Mutations in a nanobody designed against a bacterial cupredoxin

The target was a bacterial copper-binding protein of the cupredoxin family.

Target sequence: MPRTRRALAALALFAALAWLTPAAQAGDTAITIDNFSFTPARVTVPAGTHVVWTNRDDIPHTVTSDDKPRTLKSSPLDTGDQYSMTFDKPGTYAYFCSLHPHMQGTVVVQ

Starting nanobody, numbered sequentially along the chain: QVQLVETGGGLVQPGGSLRLSCTASGFTSSYKFMTWYRQAPGKQRELVAVISIRTDKTNYTDSVRGRFTISRDNTKNMVYLQMNSLKPEDTAVYYCNVSFDDSWGQGTQVTVSS

Structure prediction before any mutation:
Amino acid sequence: MPRTRRALAALALFAALAWLTPAAQAGDTAITIDNFSFTPARVTVPAGTHVVWTNRDDIPHTVTSDDKPRTLKSSPLDTGDQYSMTFDKPGTYAYFCSLHPHMQGTVVVQ
Amino acid sequence: QVQLVETGGGLVQPGGSLRLSCTASGFTSSYKFMTWYRQAPGKQRELVAVISIRTDKTNYTDSVRGRFTISRDNTKNMVYLQMNSLKPEDTAVYYCNVSFDDSWGQGTQVTVSS
Repeated sequence: MPRTRRALAALALFAALAWLTPAAQAGDTAITIDNFSFTPARVTVPAGTHVVWTNRDDIPHTVTSDDKPRTLKSSPLDTGDQYSMTFDKPGTYAYFCSLHPHMQGTVVVQ
Repeated sequence: QVQLVETGGGLVQPGGSLRLSCTASGFTSSYKFMTWYRQAPGKQRELVAVISIRTDKTNYTDSVRGRFTISRDNTKNMVYLQMNSLKPEDTAVYYCNVSFDDSWGQGTQVTVSS
């Protein structure tokens, strides 16, 4: 009679560790600036939303609107720098990098 | 209160070069960037070049990339714009800035004409 060694199947315990990301505040909407692009390029948010741009590119960029007076008028943002705005009024808010006018984004506020 | 003095403008032919200088005095707060803007007649003032004071990283508007070089002298609170391969469309008053508010110098005129 052969000795049966039952190998105990090691159950891999998948501990669902919630990775603590550096989070924007509750209700914030994040836009990433990288590779000469705003991501997402178009975002739709309710009125009262706080929107945060973070530059992840290795060169400075801006967040600039073309209205008068400018609704969005950041200083240059170095790598890791942020710009933010709370949008209280419904509307469509187009913006661009003032160094790269073809680098464009839109915030739609409902 | 910062005061800005731009120098080095002039009349130059297409393909020529100019070196602009900017002295920032009254500089009493930590500014992160030094910048060059330009304003052509009938146009809005546009950002041309930026340099980070902390990292010396630079960026340029696409129309000048490869032709213009922004640099600074950290010992003298000076910023420079080396402008090569100048074109008629570079004709403008050039301004430096350190604050992104409405504090502007008188600028320096650059005219590129044959």

All structures here were modeled rather than measured, so every effect on binding is a prediction.

1. The starting nanobody served as the first template, the best design so far, and received S52R/N59Q. In CDR2, S52 had hydrogen-bonded to target D78, while N59 had packed against target I59 and L99 and hydrogen-bonded to target H100 and the P60 backbone. Predicted binding was greatly reduced. No reliable bound structure emerged, so the loss could not be traced to either of the longer side chains.

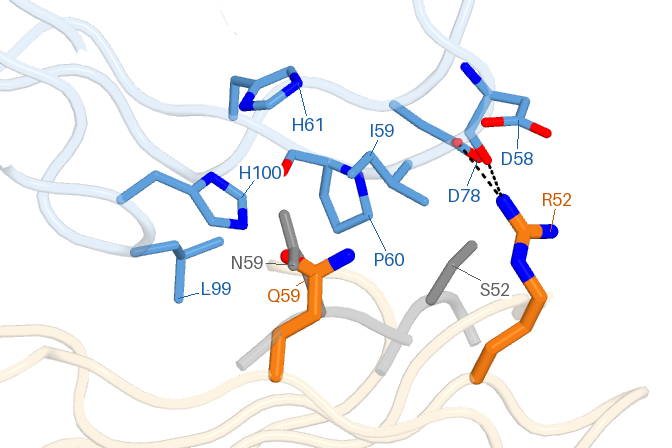
S52R/N59Q near target I59, P60, D78, L99 and H100, with old side chains in gray, new ones in orange and target residues in blue. The close-ups each come from a single predicted structure, whose polar contacts are dashed; the discussion ignores those that don't recur across predictions.

2. The next design combined F33L with S52R. F33, in CDR1, had rested against target P60, P76 and D78, the last of which was also the hydrogen-bond partner of S52. The pair was predicted to be strongly deleterious. The nanobody again lacked a dependable placement, leaving no contacts to explain the result.

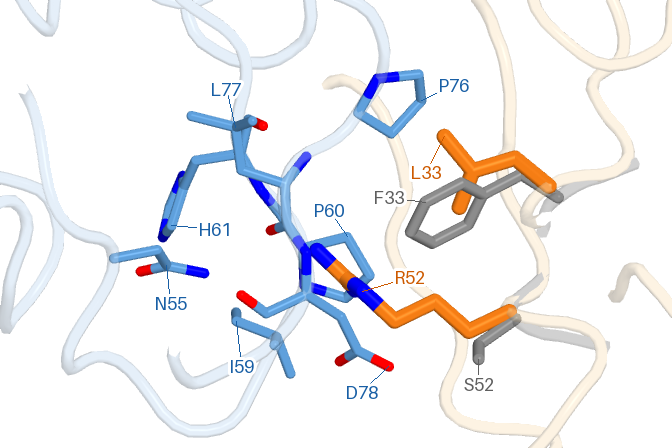
F33L/S52R laid onto the template's pose, near target P60, P76 and D78.

3. S52R/D101N replaced the serine bonded to target D78 and a CDR3 aspartate that had no consistent contact with the target. The predicted effect was strongly negative, and the binding mode was uncertain. All three designs so far shared R52, which suggested that arginine was hard to accommodate in the starting nanobody, although it had not been tested alone there.

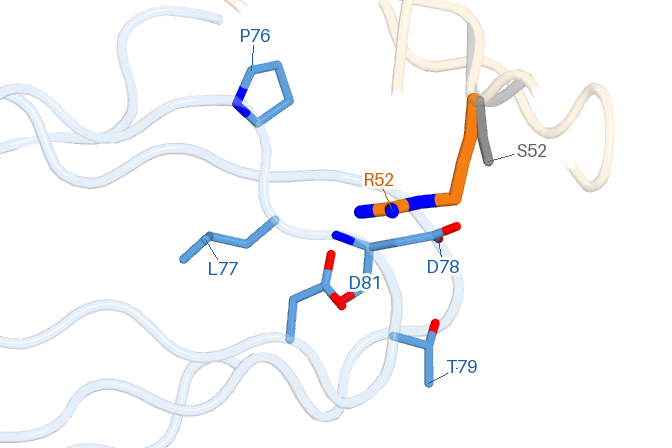
S52R laid onto the template's pose, near target P76, D78 and D81.

4. F33L/N59Q changed the ring lying against target P60, P76 and D78 and the asparagine contacting target I59, P60, L99 and H100. Predicted binding was improved, and this design became the template. L33 retained all three packing partners, and Q59 kept its contacts except the hydrogen bond to the target P60 backbone. Nanobody T35 now met target P76, and framework Q44 reached target D67 and K68, while nanobody T55, Y60 and T61 lost hydrogen bonds. The smaller leucine and longer glutamine may have let the nanobody settle differently, but their contributions could not be separated.

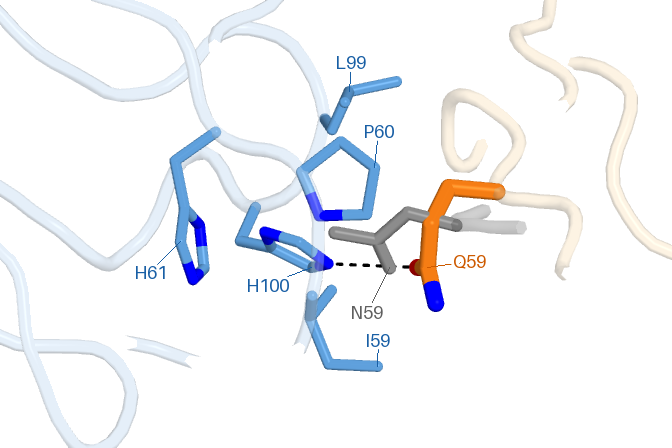
N59Q beside target I59, P60, L99 and H100.

5. S52R was made alone in the new template, where S52 only grazed target D78. The mutation was predicted to be neutral and was not retained. R52 formed a salt bridge with target D78 and a hydrogen bond to the target D58 backbone. Arginine therefore fitted in this background, but the cost of ordering and desolvating its flexible, charged side chain may have offset the new bonds.

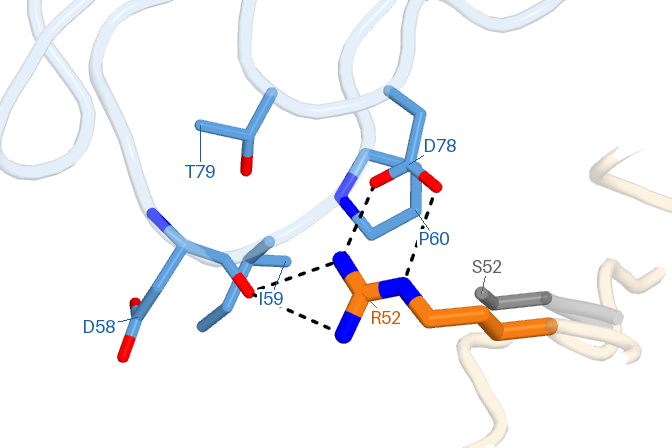
S52R near target D58, P60 and D78.

6. L33Y put an aromatic ring where leucine had packed against target P60, P76 and D78. This was predicted to destabilize the complex severely. The model gave no trustworthy arrangement of the two proteins. A plausible inference was that tyrosine, larger even than the original phenylalanine and carrying a polar hydroxyl, fitted poorly against the two prolines.

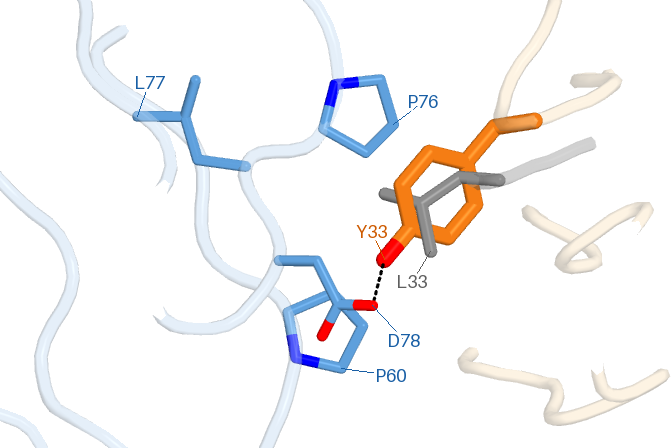
L33Y beside target P60, P76 and D78.

7. In Q59T/S99D, the glutamine being replaced had packed against target I59 and L99 and hydrogen-bonded to target H100, and the CDR3 serine had lightly touched target S75 and P76. The combination was computed to be highly unfavorable, with no well-defined complex. Threonine may have been too short to reach its partners, or aspartate may have been repelled by a surface bearing target D78 and D81.

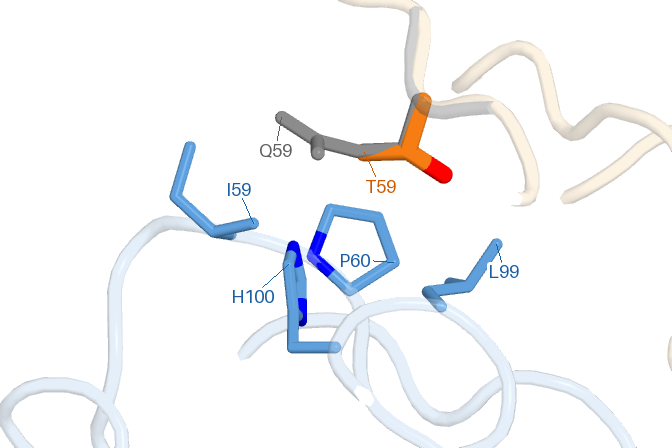
Q59T laid onto the template's pose, near target I59, P60, L99 and H100.

8. V50I/S52L enlarged two CDR2 residues. V50 had packed against target P60, P76 and L99, whereas S52 had made only marginal contact with target D78. Predicted binding was sharply reduced. The nanobody adopted a different orientation, in which I50 had no persistent partner and L52 lay against target P60. The added bulk at one or both positions probably disturbed the fit over the prolines.

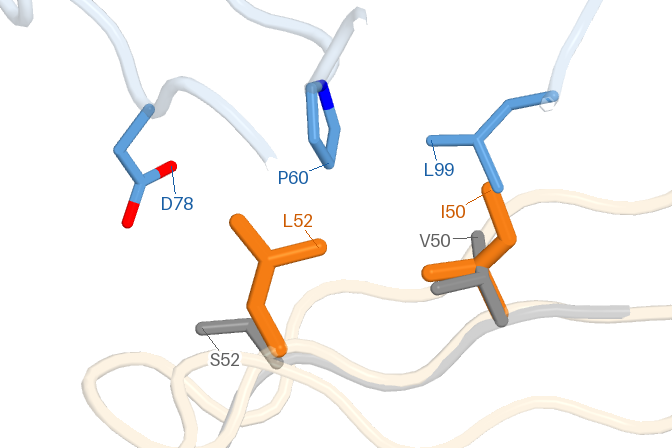
V50I/S52L near target P60, D78 and L99, with the old nanobody laid onto the new pose.

9. D101N, made alone, removed a negative charge from a CDR3 position with no lasting target contact. It was predicted to be strongly beneficial and was carried into the template. N101 made no regular contact either, and the only addition was packing between nanobody F100 and target S75, too little to explain so large an effect. The neutral amide may have eased long-range repulsion from the target's aspartates or altered the loop's preferred shape.

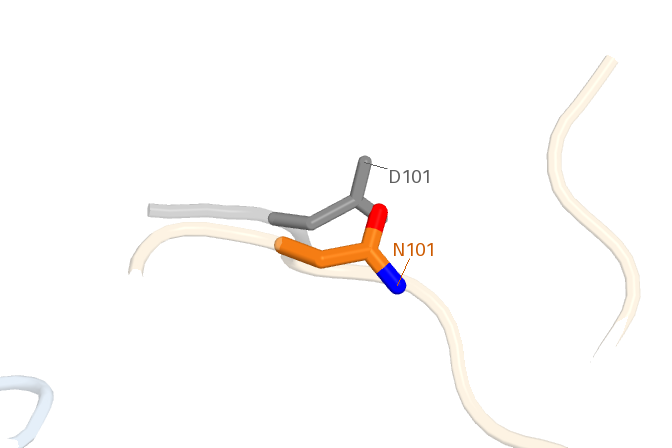
D101N, with no target residue close enough to be drawn.

10. The following design carried S52R/F100G. S52 had scarcely reached target D78, while F100 in CDR3 had packed against target S75, L77 and D81 and hydrogen-bonded to S75 through its own backbone. The predicted effect was positive, and both mutations entered the template. R52 engaged target D78 and the D58 backbone, G100 kept the backbone bond, and nanobody S99 gained hydrogen bonds to target S75 and the P76 backbone. Nanobody R54 lost its salt bridge to target D78, and V50 its contact with target P60. Removing the ring may have let CDR3 lie closer, although F100G was never tested alone.

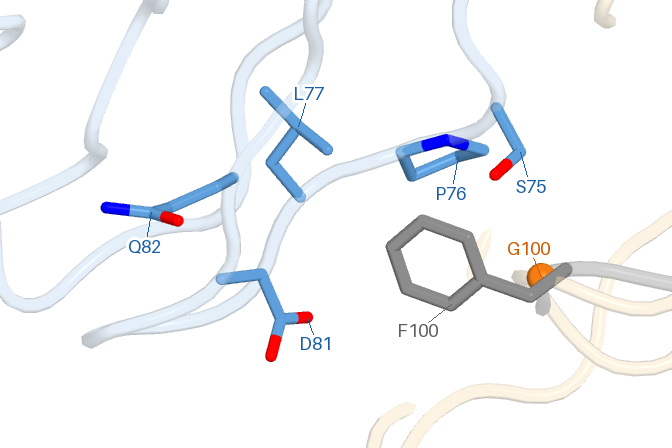
F100G near target S75, P76, L77 and D81.

11. K32H/S99T altered two polar contacts. K32, in CDR1, had packed against target D78, hydrogen-bonded to the target T79 backbone and formed a salt bridge with target D81; S99 had bonded to target S75 and P76. Predicted binding was much reduced. H32 and T99 only brushed their partners, and nanobody G100 lost its bond to target S75. Histidine, shorter and mostly uncharged, probably could not replace lysine, and threonine's methyl group may have displaced CDR3, but the two effects were not isolated.

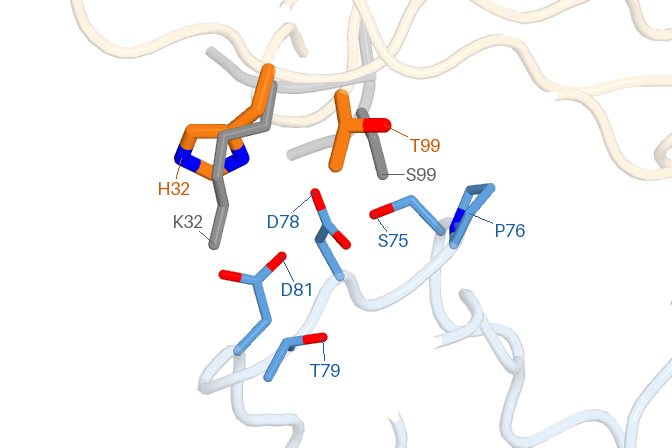
K32H/S99T near target S75, P76, D78, T79 and D81.

12. K32L/Q59N removed the lysine contacting target D78, T79 and D81 and shortened the glutamine contacting target I59, L99 and H100. Together they were predicted to be highly deleterious. No convincing bound structure was obtained. Leucine can form neither a salt bridge nor a side-chain hydrogen bond, which offered one likely cause, though the return to asparagine could also have contributed.

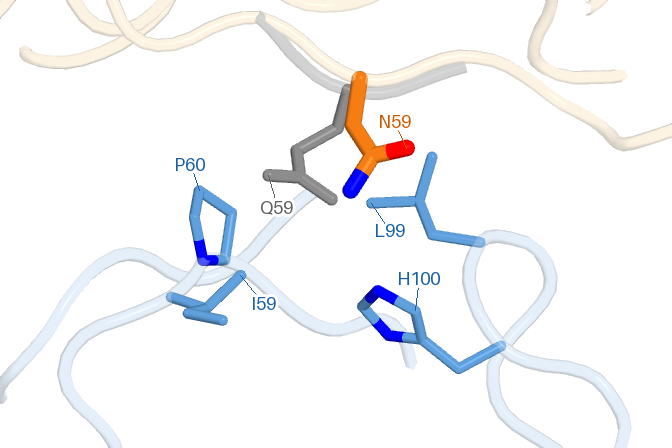
Q59N laid onto the template's pose, near target I59, P60, L99 and H100.

13. R52S/Q59N restored two starting residues. R52 had bonded to target D58 and D78, and Q59 had contacted target I59, L99 and H100. The double reversion was computed to be very unfavorable. S52 had no stable contact, and N59 kept target L99 and H100 but no longer packed against target I59. Nanobody R54 regained its salt bridge to target D78, evidently without compensating. The template seemed to depend on the reach of at least one of the longer side chains.

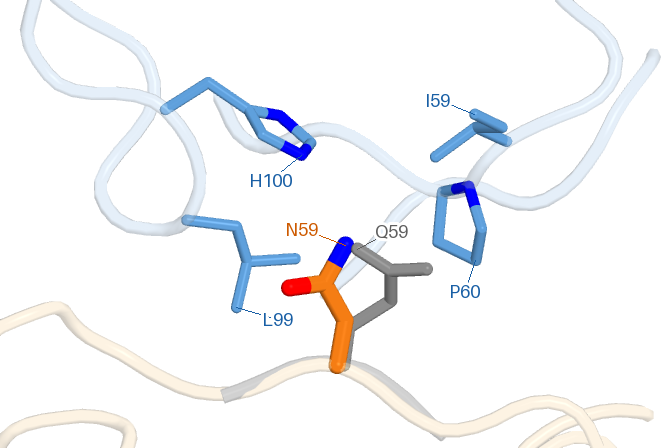
Q59N beside target I59, P60, L99 and H100.

14. Q59I placed a nonpolar side chain where glutamine had packed against target I59 and L99 and hydrogen-bonded to target H100. Predicted binding was essentially unchanged, and the template kept glutamine. The isoleucine packed against target P60 and L99 and gave up the hydrogen bond. That bond thus appeared dispensable when hydrophobic contact took its place.

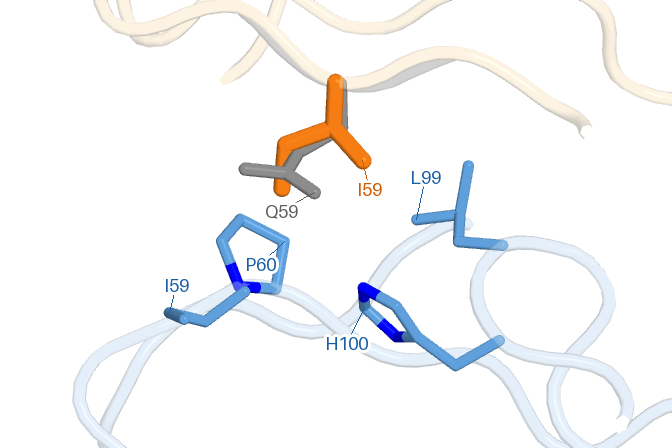
Q59I beside target I59, P60, L99 and H100.

15. L33F/S99I enlarged the leucine lying on target P60, P76 and D78 and replaced the serine bonded to target S75 and P76. The mutations were predicted to destabilize the complex greatly, and the nanobody's position could not be established. Isoleucine lacked the hydroxyl needed for serine's bonds. Phenylalanine had been accommodated in the starting design, but may have crowded this remodeled interface.

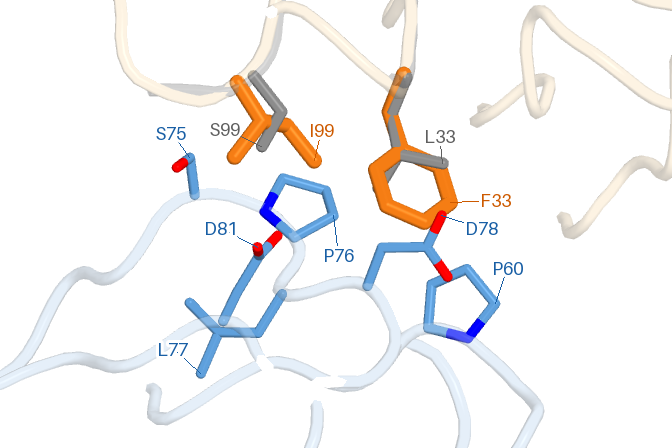
L33F/S99I laid onto the template's pose, near target P60, S75, P76 and D78.

16. R52E reversed the charge of the residue that had formed a salt bridge with target D78 and a hydrogen bond to the target D58 backbone. The predicted effect was large and negative. E52 packed against target P60, with its carboxylate close to that of target D78. Nanobody S99 and G100 lost their bonds to target S75, and Q44 its packing on target K68, suggesting that repulsion at one site had unsettled the wider interface.

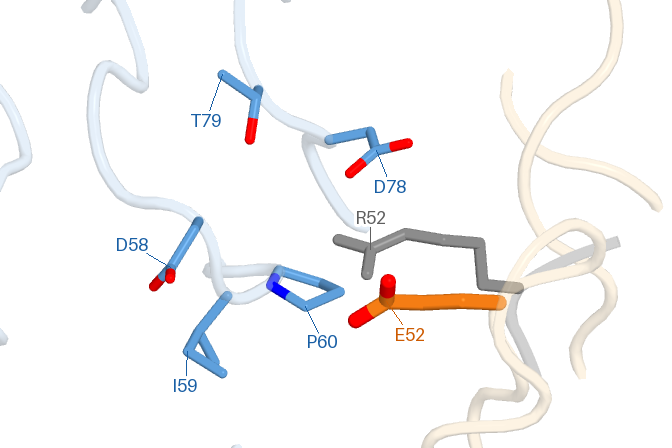
R52E near target D58, P60 and D78.

17. Q59K introduced a positive charge in place of the glutamine contacting target I59, L99 and H100. Predicted binding was drastically reduced, and no reliable complex was modeled. Since glutamine and isoleucine had both been accepted, the likely difficulty was placing a charged group against this largely nonpolar patch.

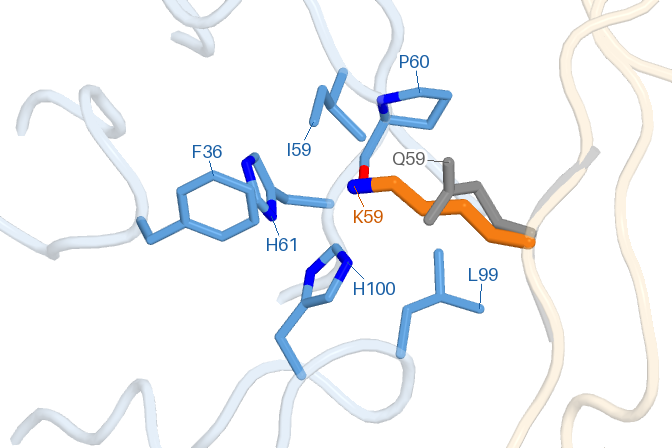
Q59K laid onto the template's pose, near target I59, P60, L99 and H100.

The best design overall was design 10, which carried F33L/S52R/N59Q/F100G/D101N. Its interface was modeled with confidence, and its predicted binding was greatly improved over the start.

Final nanobody: QVQLVETGGGLVQPGGSLRLSCTASGFTSSYKLMTWYRQAPGKQRELVAVIRIRTDKTQYTDSVRGRFTISRDNTKNMVYLQMNSLKPEDTAVYYCNVSGNDSWGQGTQVTVSS

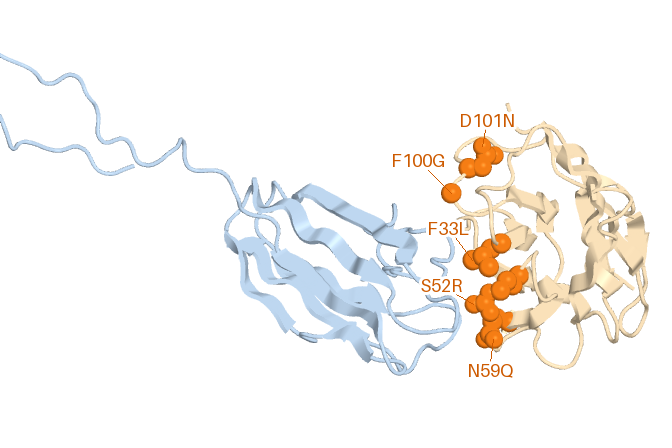
The final complex, with the target in pale blue, the nanobody in pale orange and side chains that differ from the start as orange spheres.

The predictions favored compact aliphatic side chains over the target's nonpolar patch of P60, P76 and L99, supplied by nanobody L33, V50 and framework L47. Tyrosine at nanobody position 33 was disfavored, as was added bulk at 50 and 52 together. Beside target L99 and H100, nanobody position 59 accepted glutamine or isoleucine, but not lysine.

At the target's acidic edge, the models favored long, positive side chains, with nanobody K32 meeting target D81 and R52 meeting target D78. The support was qualified, since K32 was only replaced alongside other mutations and the value of R52 depended on its background. Negative charge was best avoided at nanobody positions 52 and 101, even though the latter made no steady contact.

Along target S75 and P76, the predictions favored a small, hydrogen-bonding CDR3 segment, S99 and G100; every design that replaced S99 fared much worse, though each carried a second mutation. Framework Q44 extended the interface to target D67 through R70, but its importance was not tested.